Researcher: Which surface of the target does this nanobody cover? The target is the DNA-binding response regulator MtrA from Nitrososphaerota.

Target: MTIRKILIIDDESDIAFVFKIILEEKGFVANVYNDPFIALSGYKPCYYALVMIDLRLPGMTGFELYNQLRKIDNITKICFLTSSEQFHKQYRSNEFQDFDPNLFIQKPVEITVLIDKITKIIEM

Starting binder: EVQLVESGGGLVQPGGSLRLSCVGSGRYFKYLSVGWYRQAPGQEPEFLARISRTGNTDYADSVKGRFTISRDLAKSTVYLQMDYLKPEDTAVYYCNAELSWLKIEAWGQGTQVTVSS

The two are predicted to dock like this:
């Protein structure tokens, strides 16, 4: 049985680290990058069960990172972390009209809800 | 899960000092914002002080200049230094830890502070 690996790309390092600890307590392996350019340069295609991308990142948006990852990996499941305001604005834009709303996780979010959402996305 | 244990309460004379401690469990306690509240019998809970994970502090006007919140990350402990205590400071004191992004919140069981002659 392969342990499910999750990649977290979020520039808020302390919060991302809490997230990693919680995922590890639930039996996942979690890797964190705080810099989207470093995450992209070190990215291993088809290695993760799920990639979680914060929509606000330094130097590029989470959607720009998504587009770059999809140039080299069109299989791995990717979801987004967003504030309610960002989700509302960006979901209305043409950039995201084709995305499944279930791939967006709005902050703030309870841990149990977060784990349930992650598990469902992985199993899709 | 985070669990919190307060200590340091007790009986003290007016004008005295006490130092409360809040010890947090768990690997991620040090990344949480921690605050102190108090509740006297028949009163609503009152916010006193809060320290962020980065060390920024915030105080209620009622205790500014008398109370100091501090944090020792290595010991997973947050302190409330209470100076110039008055009878109206008599209450049960609670610590609270939170990270609102993940809706994490924990409360201690409380420690009694009694200021009386």
């Amino acid at each position: 049985m392969t342990i499910r690996k999750i990649l977290i790309i979020d520039d808020e390092s302390d919060i991302a680290f809490v997230f990693k600890i919680i995922l590890e307590e639930k039996g996942f392996v979690a890797n964190v990058y705080n810099d989207p350019f470093i995450a992209l340069s070190g990215y291993k295609p088809c290695y993760y069960a799920l990639v979680m991308i914060d929509l606000r990142l330094p130097g590029m948006t989470g959607f720009e990172l998504y587009n770059q990852l999809r140039k080299i990996d069109n299989i791995t499941k990717i979801c987004f972390l967003t504030s309610s305001e960002q989700f509302h604005k960006q979901y209305r834009s043409n950039e995201f009209q084709d995305f499944d709303p279930n791939l967006f996780i709005q902050k703030p979010v309870e841990i149990t809800v977060l784990i349930d959402k992650i598990t469902k996305i992985i199993e899709m | 899960e985070v669990q919190l244990v307060e200590s340091g309460g007790g009986l003290v004379q007016p004008g005295g000092s006490l130092r409360l401690s809040c010890v947090g469990s768990g690997r991620y306690f040090k990344y949480l914002s921690v605050g102190w509240y108090r509740q006297a019998p028949g009163q609503e809970p009152e916010f006193l002080a809060r320290i962020s994970r980065t060390g920024n502090t915030d105080y209620a006007d009622s205790v500014k200049g008398r109370f100091t919140i501090s944090r020792d990350l290595a010991k997973s402990t947050v302190y409330l230094q209470m100076d110039y205590l008055k009878p109206e400071d008599t209450a049960v004191y609670y610590c609270n830890a939170e990270l609102s992004w993940l809706k994490i919140e924990a409360w201690g069981q409380g420690t009694q502070v009694t200021v009386s002659s």

Modeller: It covers a largely hydrophobic helix face, flanked by the target's Asp14 and Glu24, and the neighbouring stretch from Lys107 to Ile111. Numbering is sequential, not an antibody scheme. All structures and effects on binding here are computed, not measured.

Researcher: Does W101E with E105D tend to improve or spoil binding?

Modeller: It is predicted to improve it, so this becomes the parent, the design that further edits build on. In CDR3, Glu101 keeps tryptophan's packing on target Ile15 and Lys107 and its backbone hydrogen bond to Val109. Binder Tyr31 gains target Ile21, while Asp105 makes no lasting contact. An acid may suit Lys107, but neither edit is isolated.

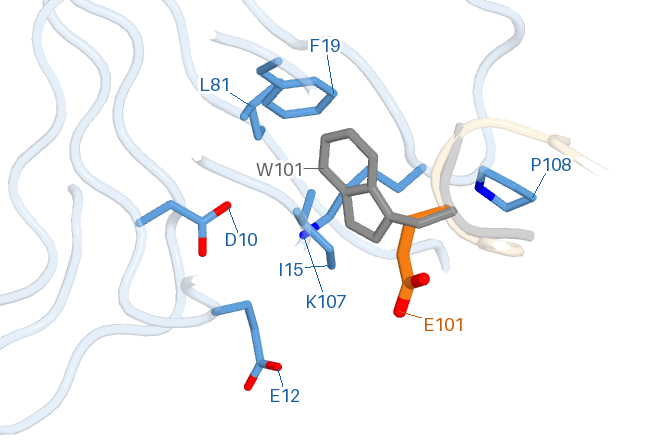
W101E near Ile15 and Lys107, with the old side chain gray, the new one orange and target residues blue. Dashes in these pictures mark polar contacts in a single prediction; the text follows the consensus of the predictions, so the two can differ.

Researcher: Does the L99F, L102D variant retain less affinity than the parent?

Modeller: Yes, far less is predicted. The parent's Leu99 and Leu102 cover target Ile15, Val18 and Phe19, but the variant cannot be placed reliably. Burying a charge there is probably costly, and the ring may not fit.

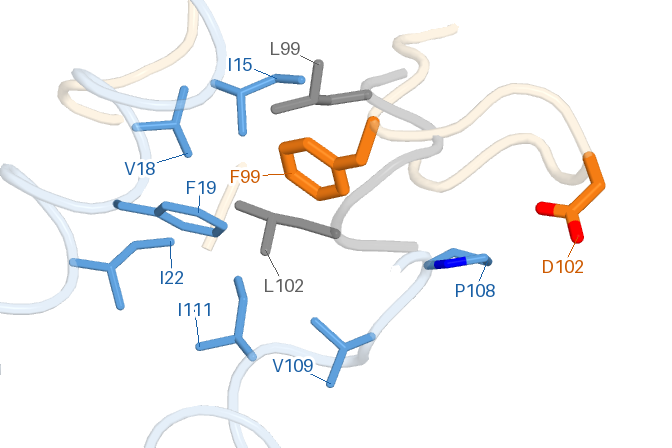
L102D and L99F laid onto the parent's pose, near target Ile15, Val18 and Phe19.

Researcher: True or false: K103A with I104E strengthens binding.

Modeller: False; modelled binding gets much weaker, with no trustworthy pose. Binder Lys103 lies along target Pro108, Val109 and Glu110, and binder Ile104 meets target Ile111. Shortening one and charging the other plausibly undoes that packing.

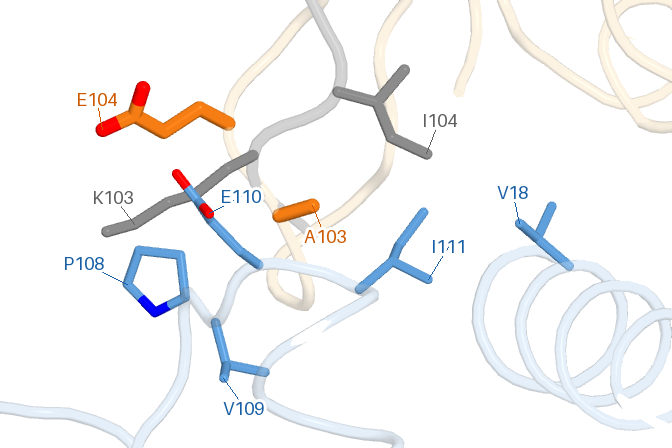
K103A and I104E beside target Pro108 through Ile111.

Researcher: Does R27K with Y28H help or harm binding?

Modeller: It harms predicted binding greatly. In CDR1, Lys27 lacks arginine's salt bridge to target Glu24, and His28 only grazes Val18, Ile21 and Ile22, where tyrosine packs. Binder Leu99 and Leu102 also lose contacts, though Leu102 gains target Ile22.

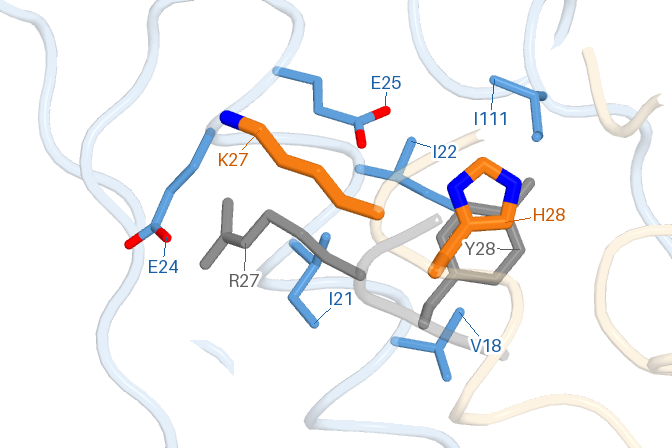
Y28H and R27K near target Ile21, Ile22 and Glu24.

Researcher: Does the Y28M, L102F variant hold less affinity?

Modeller: No, it is predicted to hold more, and becomes the parent. Where leucine touches target Val18 and Phe19, Phe102 also reaches Ile15, Ile22 and Leu114. Met28 keeps target Val18 and Ile21 but gives up Ile22. The ring seems to fill a hydrophobic hollow better, although the gain belongs to the pair.

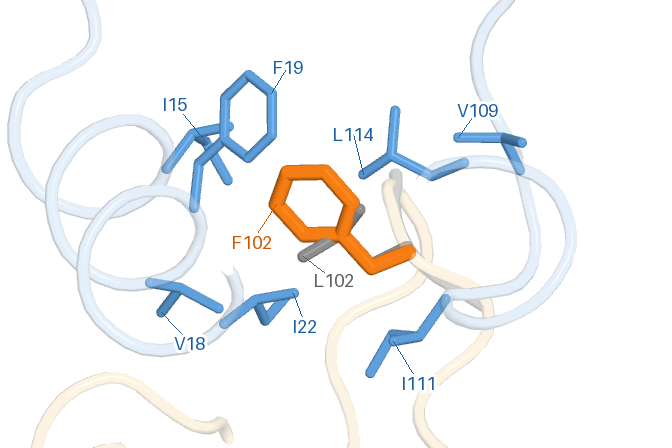
L102F among target Ile15, Val18, Phe19, Ile22 and Leu114.

Researcher: True or false: E101D with I104S tightens binding.

Modeller: False; computed binding falls sharply. The shorter Asp101 keeps the backbone bond but leaves target Ile15 and Lys107, and Ser104 scarcely reaches Ile111. Binder Phe102 trades target Ile15 for Ile111. Both replacements probably offer too little nonpolar surface.

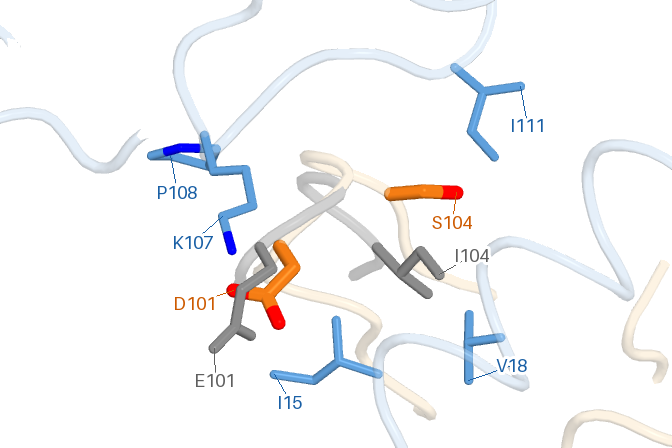
E101D and I104S near target Ile15, Lys107 and Ile111.

Researcher: Do R53F, L99Y and F102L together improve or spoil binding?

Modeller: They spoil it badly in the prediction. Phe53 in CDR2 packs against target Asp14, which the parent's arginine only brushes. However, Tyr99 loses target Ile15, and Leu102 touches only Phe19 and Ile111. Binder Glu101 also leaves Ile15, so poorer coverage of the helix may be responsible.

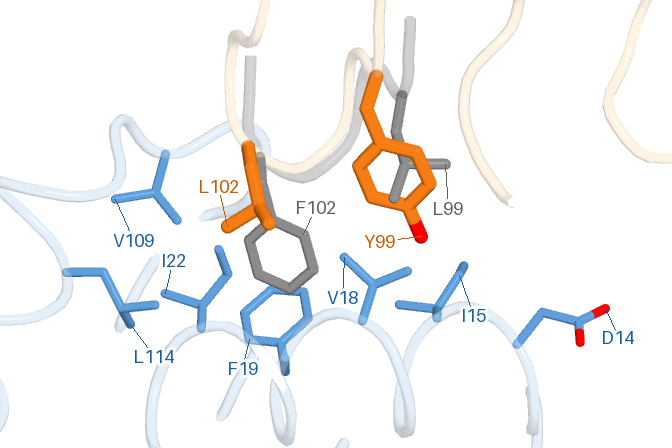
F102L and L99Y near target Ile15, Val18 and Phe19.

Researcher: Does the L99I, E101L variant retain less affinity?

Modeller: Yes, less is expected. Leu101 preserves glutamate's packing and backbone bond without its like charge near target Glu12. Ile99, though, only skims target Ile15 and Val18. Branching nearer the backbone may cost it leucine's reach.

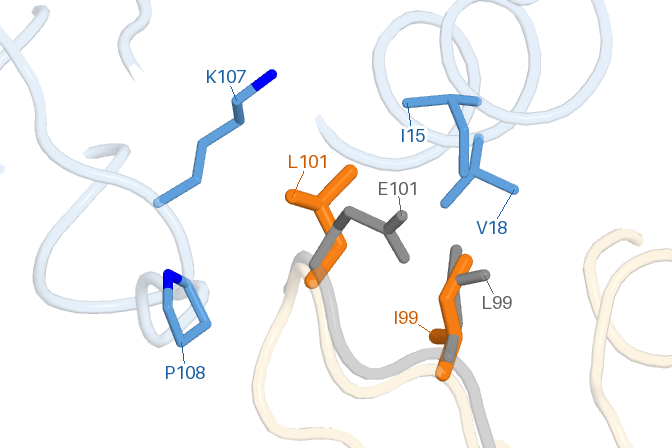
E101L and L99I near target Ile15, Val18 and Lys107.

Researcher: True or false: Y31D with S100N strengthens binding.

Modeller: False; predicted binding weakens. Binder Tyr31 spans target Asp14, Phe17, Val18 and Ile21, whereas Asp31 keeps only Val18. Asn100, like serine, just brushes target Pro108, so the missing ring is the likelier cause.

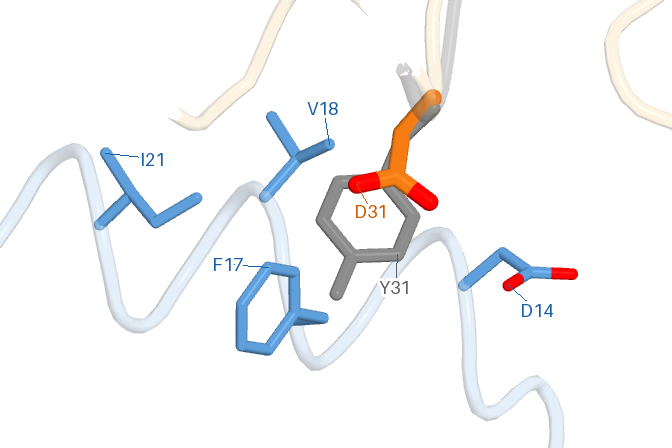
Y31D facing target Asp14, Phe17, Val18 and Ile21.

Researcher: Is Y31H with L99W likely to help or hurt?

Modeller: It is predicted to hurt severely. No dependable pose emerges, so contacts cannot explain it. Histidine may cover the helix less well than tyrosine, and tryptophan may crowd target Ile15 and Val18.

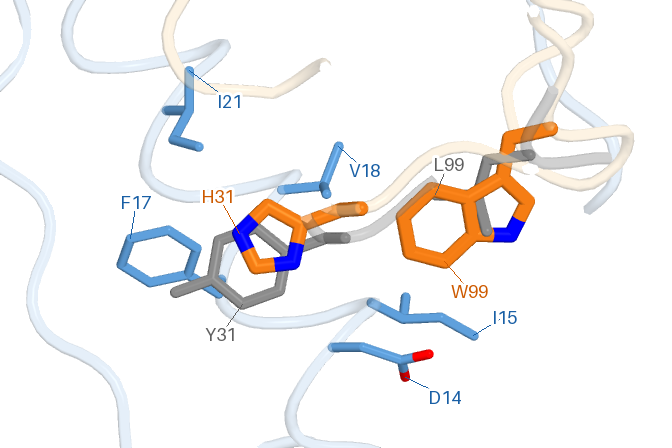
Y31H and L99W near target Ile15, Phe17 and Val18.

Researcher: Does the S100P, F102L variant lose affinity?

Modeller: No, computed affinity is about the same, and the parent stays. Pro100 remains at the fringe of target Pro108. Leu102 keeps only target Val18, while binder Met28 and Glu101 lose Ile21 and Lys107 respectively. The contacts don't explain this tolerance; proline might compensate by stiffening the loop.

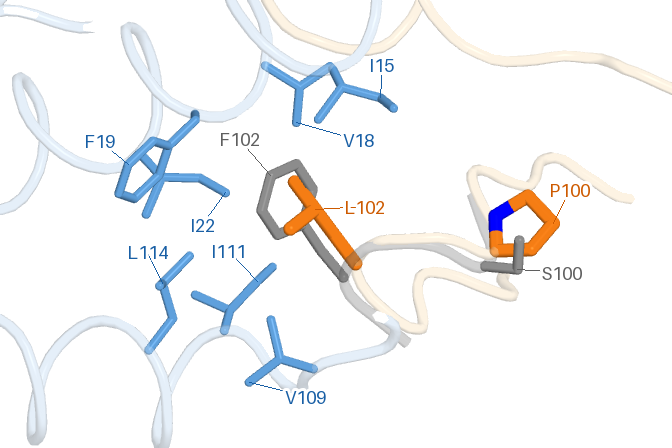
F102L and S100P with target Val18, Phe19 and Ile22.

Researcher: True or false: Y31D with F102Y improves binding.

Modeller: False; modelled binding gets weaker. Tyr102 keeps phenylalanine's partners, while Asp31 loses target Phe17 and Ile21. That again suggests position 31 needs its ring, though the added hydroxyl could also cost something.

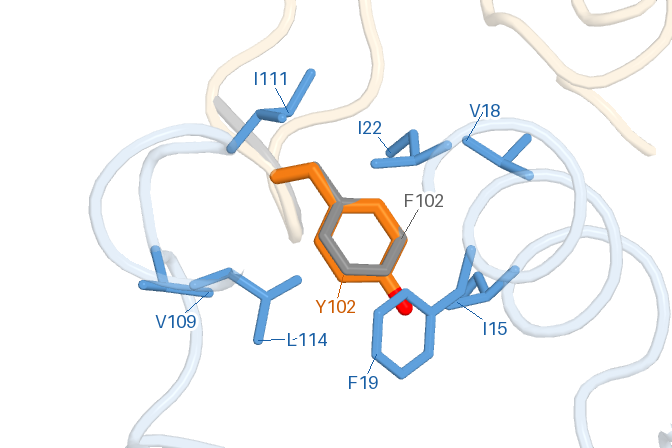
F102Y among target Ile15, Phe19, Ile22 and Leu114.

Researcher: Does the step combining S33I, L99R and S100P improve or spoil binding?

Modeller: It improves predicted binding, and all three edits enter the parent. Arg99 keeps leucine's packing on target Ile15 and Val18 and adds a salt bridge to Asp14. Its hydrocarbon stem and charged tip suit a greasy patch with an acidic rim. Ile33 has no steady contact and Pro100 hardly any, but either may help shape the binder.

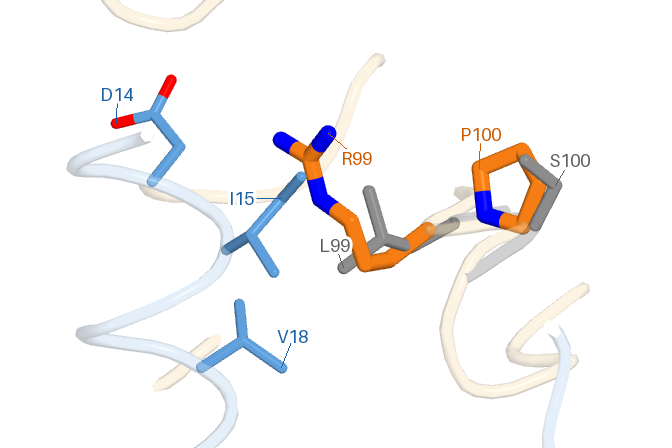
L99R and S100P with target Asp14, Ile15 and Val18.

Researcher: Does the R99F, F102L, K103R variant retain less affinity than this parent?

Modeller: Yes, much less is predicted. Arg103 keeps lysine's contacts, and Phe99 still packs, but the salt bridges to target Asp14 vanish from both position 99 and binder Arg53. Leu102 meets only target Phe19 and Ile111. Lost charge pairing and thinner packing probably add up.

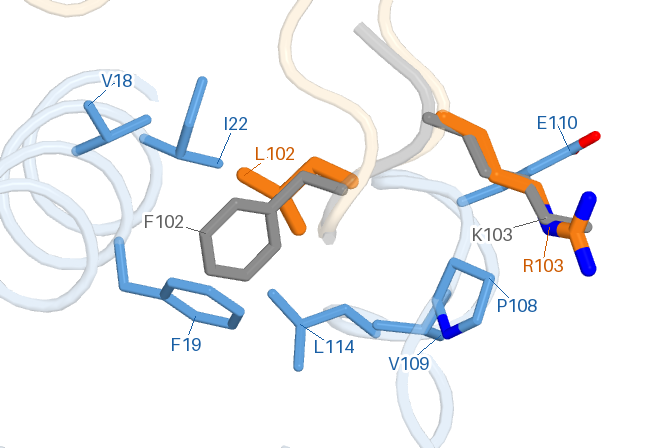
F102L and K103R near target Phe19, Pro108 and Glu110.

Researcher: True or false: Y31F, R99F and F102L together strengthen binding.

Modeller: False; computed binding is far weaker. Phe31 matches tyrosine's contacts, but Phe99 cannot pair with target Asp14, and Leu102 again leaves most of the hollow. A new backbone hydrogen bond between binder Glu1 and target Glu25 does not make up the difference. Since F102L is tolerated alongside S100P earlier, R99F is the stronger suspect.

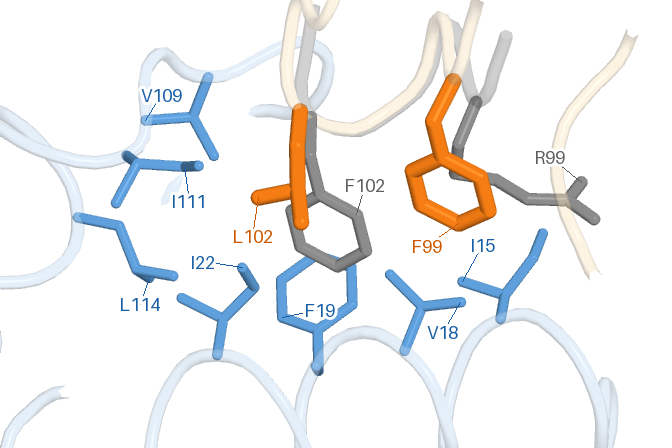
F102L and R99F near target Ile15, Val18 and Phe19.

Researcher: Does Y31K with K103Y help or harm binding?

Modeller: It is expected to harm it greatly, and the binder's placement becomes uncertain. Lysine probably replaces the ring poorly against target Phe17 and Ile21, while tyrosine may not lie along Pro108 to Glu110 as a flexible chain does.

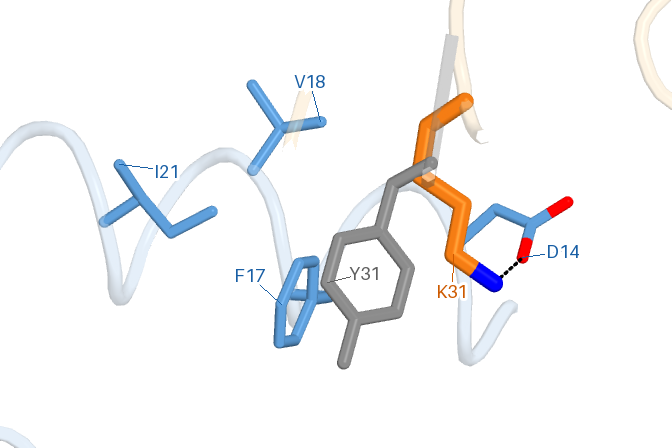
Y31K with target Asp14, Phe17, Val18 and Ile21.

Researcher: Does the P100D, E101Q, F102Y variant hold less affinity?

Modeller: Yes, its predicted affinity is lower. Gln101 and Tyr102 keep the old contacts, and tyrosine adds a hydrogen bond to the backbone of target Ile15. However, binder Arg99 loses its bridge to target Asp14, and binder Met28 leaves Val18. Asp100 hardly meets the target, but might loosen the loop or draw the arginine away.

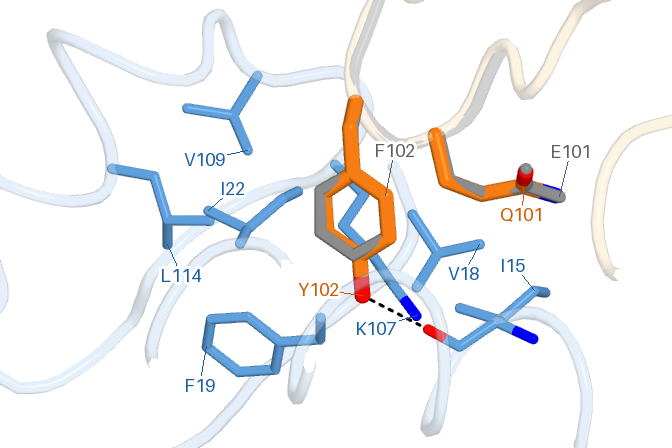
F102Y and E101Q near target Ile15, Phe19 and Lys107.

Researcher: True or false: R27L, Y31I and R99K together strengthen binding.

Modeller: False; modelled binding drops steeply, leaving no reliable pose. The step replaces the arginines that pair with target Glu24 and Asp14, plus the ring lying between them. Lysine keeps the charge but may lack the reach; the individual effects cannot be separated.

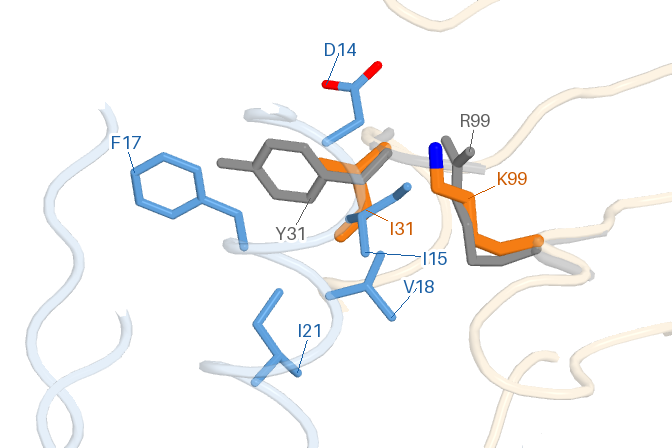
Y31I and R99K laid onto the parent's pose, near target Asp14, Phe17 and Val18.

Researcher: Which design is best overall?

Modeller: The one carrying Y28M, S33I, L99R, S100P, W101E, L102F and E105D. It is predicted to bind far better than the start, with a confidently modelled interface.

Final binder: EVQLVESGGGLVQPGGSLRLSCVGSGRMFKYLIVGWYRQAPGQEPEFLARISRTGNTDYADSVKGRFTISRDLAKSTVYLQMDYLKPEDTAVYYCNAERPEFKIDAWGQGTQVTVSS

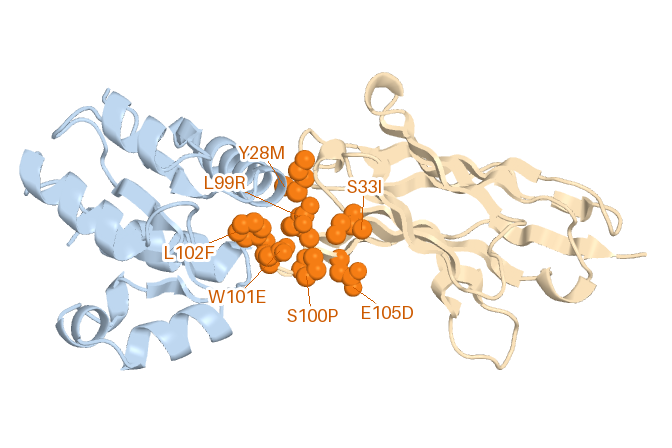
The whole final complex, target pale blue and binder pale orange, with side chains that differ from the start as orange spheres.

Researcher: What does this target want from a binder?

Modeller: The predictions favor a hydrophobic centre with salt bridges at its edges, though grouped edits make each preference an inference. On the helix, binder Phe102 fills the hollow around target Phe19, a ring at 31 covers Phe17 and Ile21, and methionine at 28 meets Val18 and Ile21. Binder Arg53 and Arg99 pair with target Asp14, and binder Arg27 with target Glu24.

Along the target loop, they favor a backbone bond from position 101 to Val109, with a side chain long enough to reach Ile15 and Lys107, as glutamate is. Binder Lys103 follows that loop, Ile104 covers target Ile111, and Pro100 may steady CDR3.

They disfavor designs with aromatic rings at 99, nonaromatic residues at 31, aspartate at 102 or polar residues at 104. Charge seems most useful where a long side chain can deliver it without giving up the packing beneath.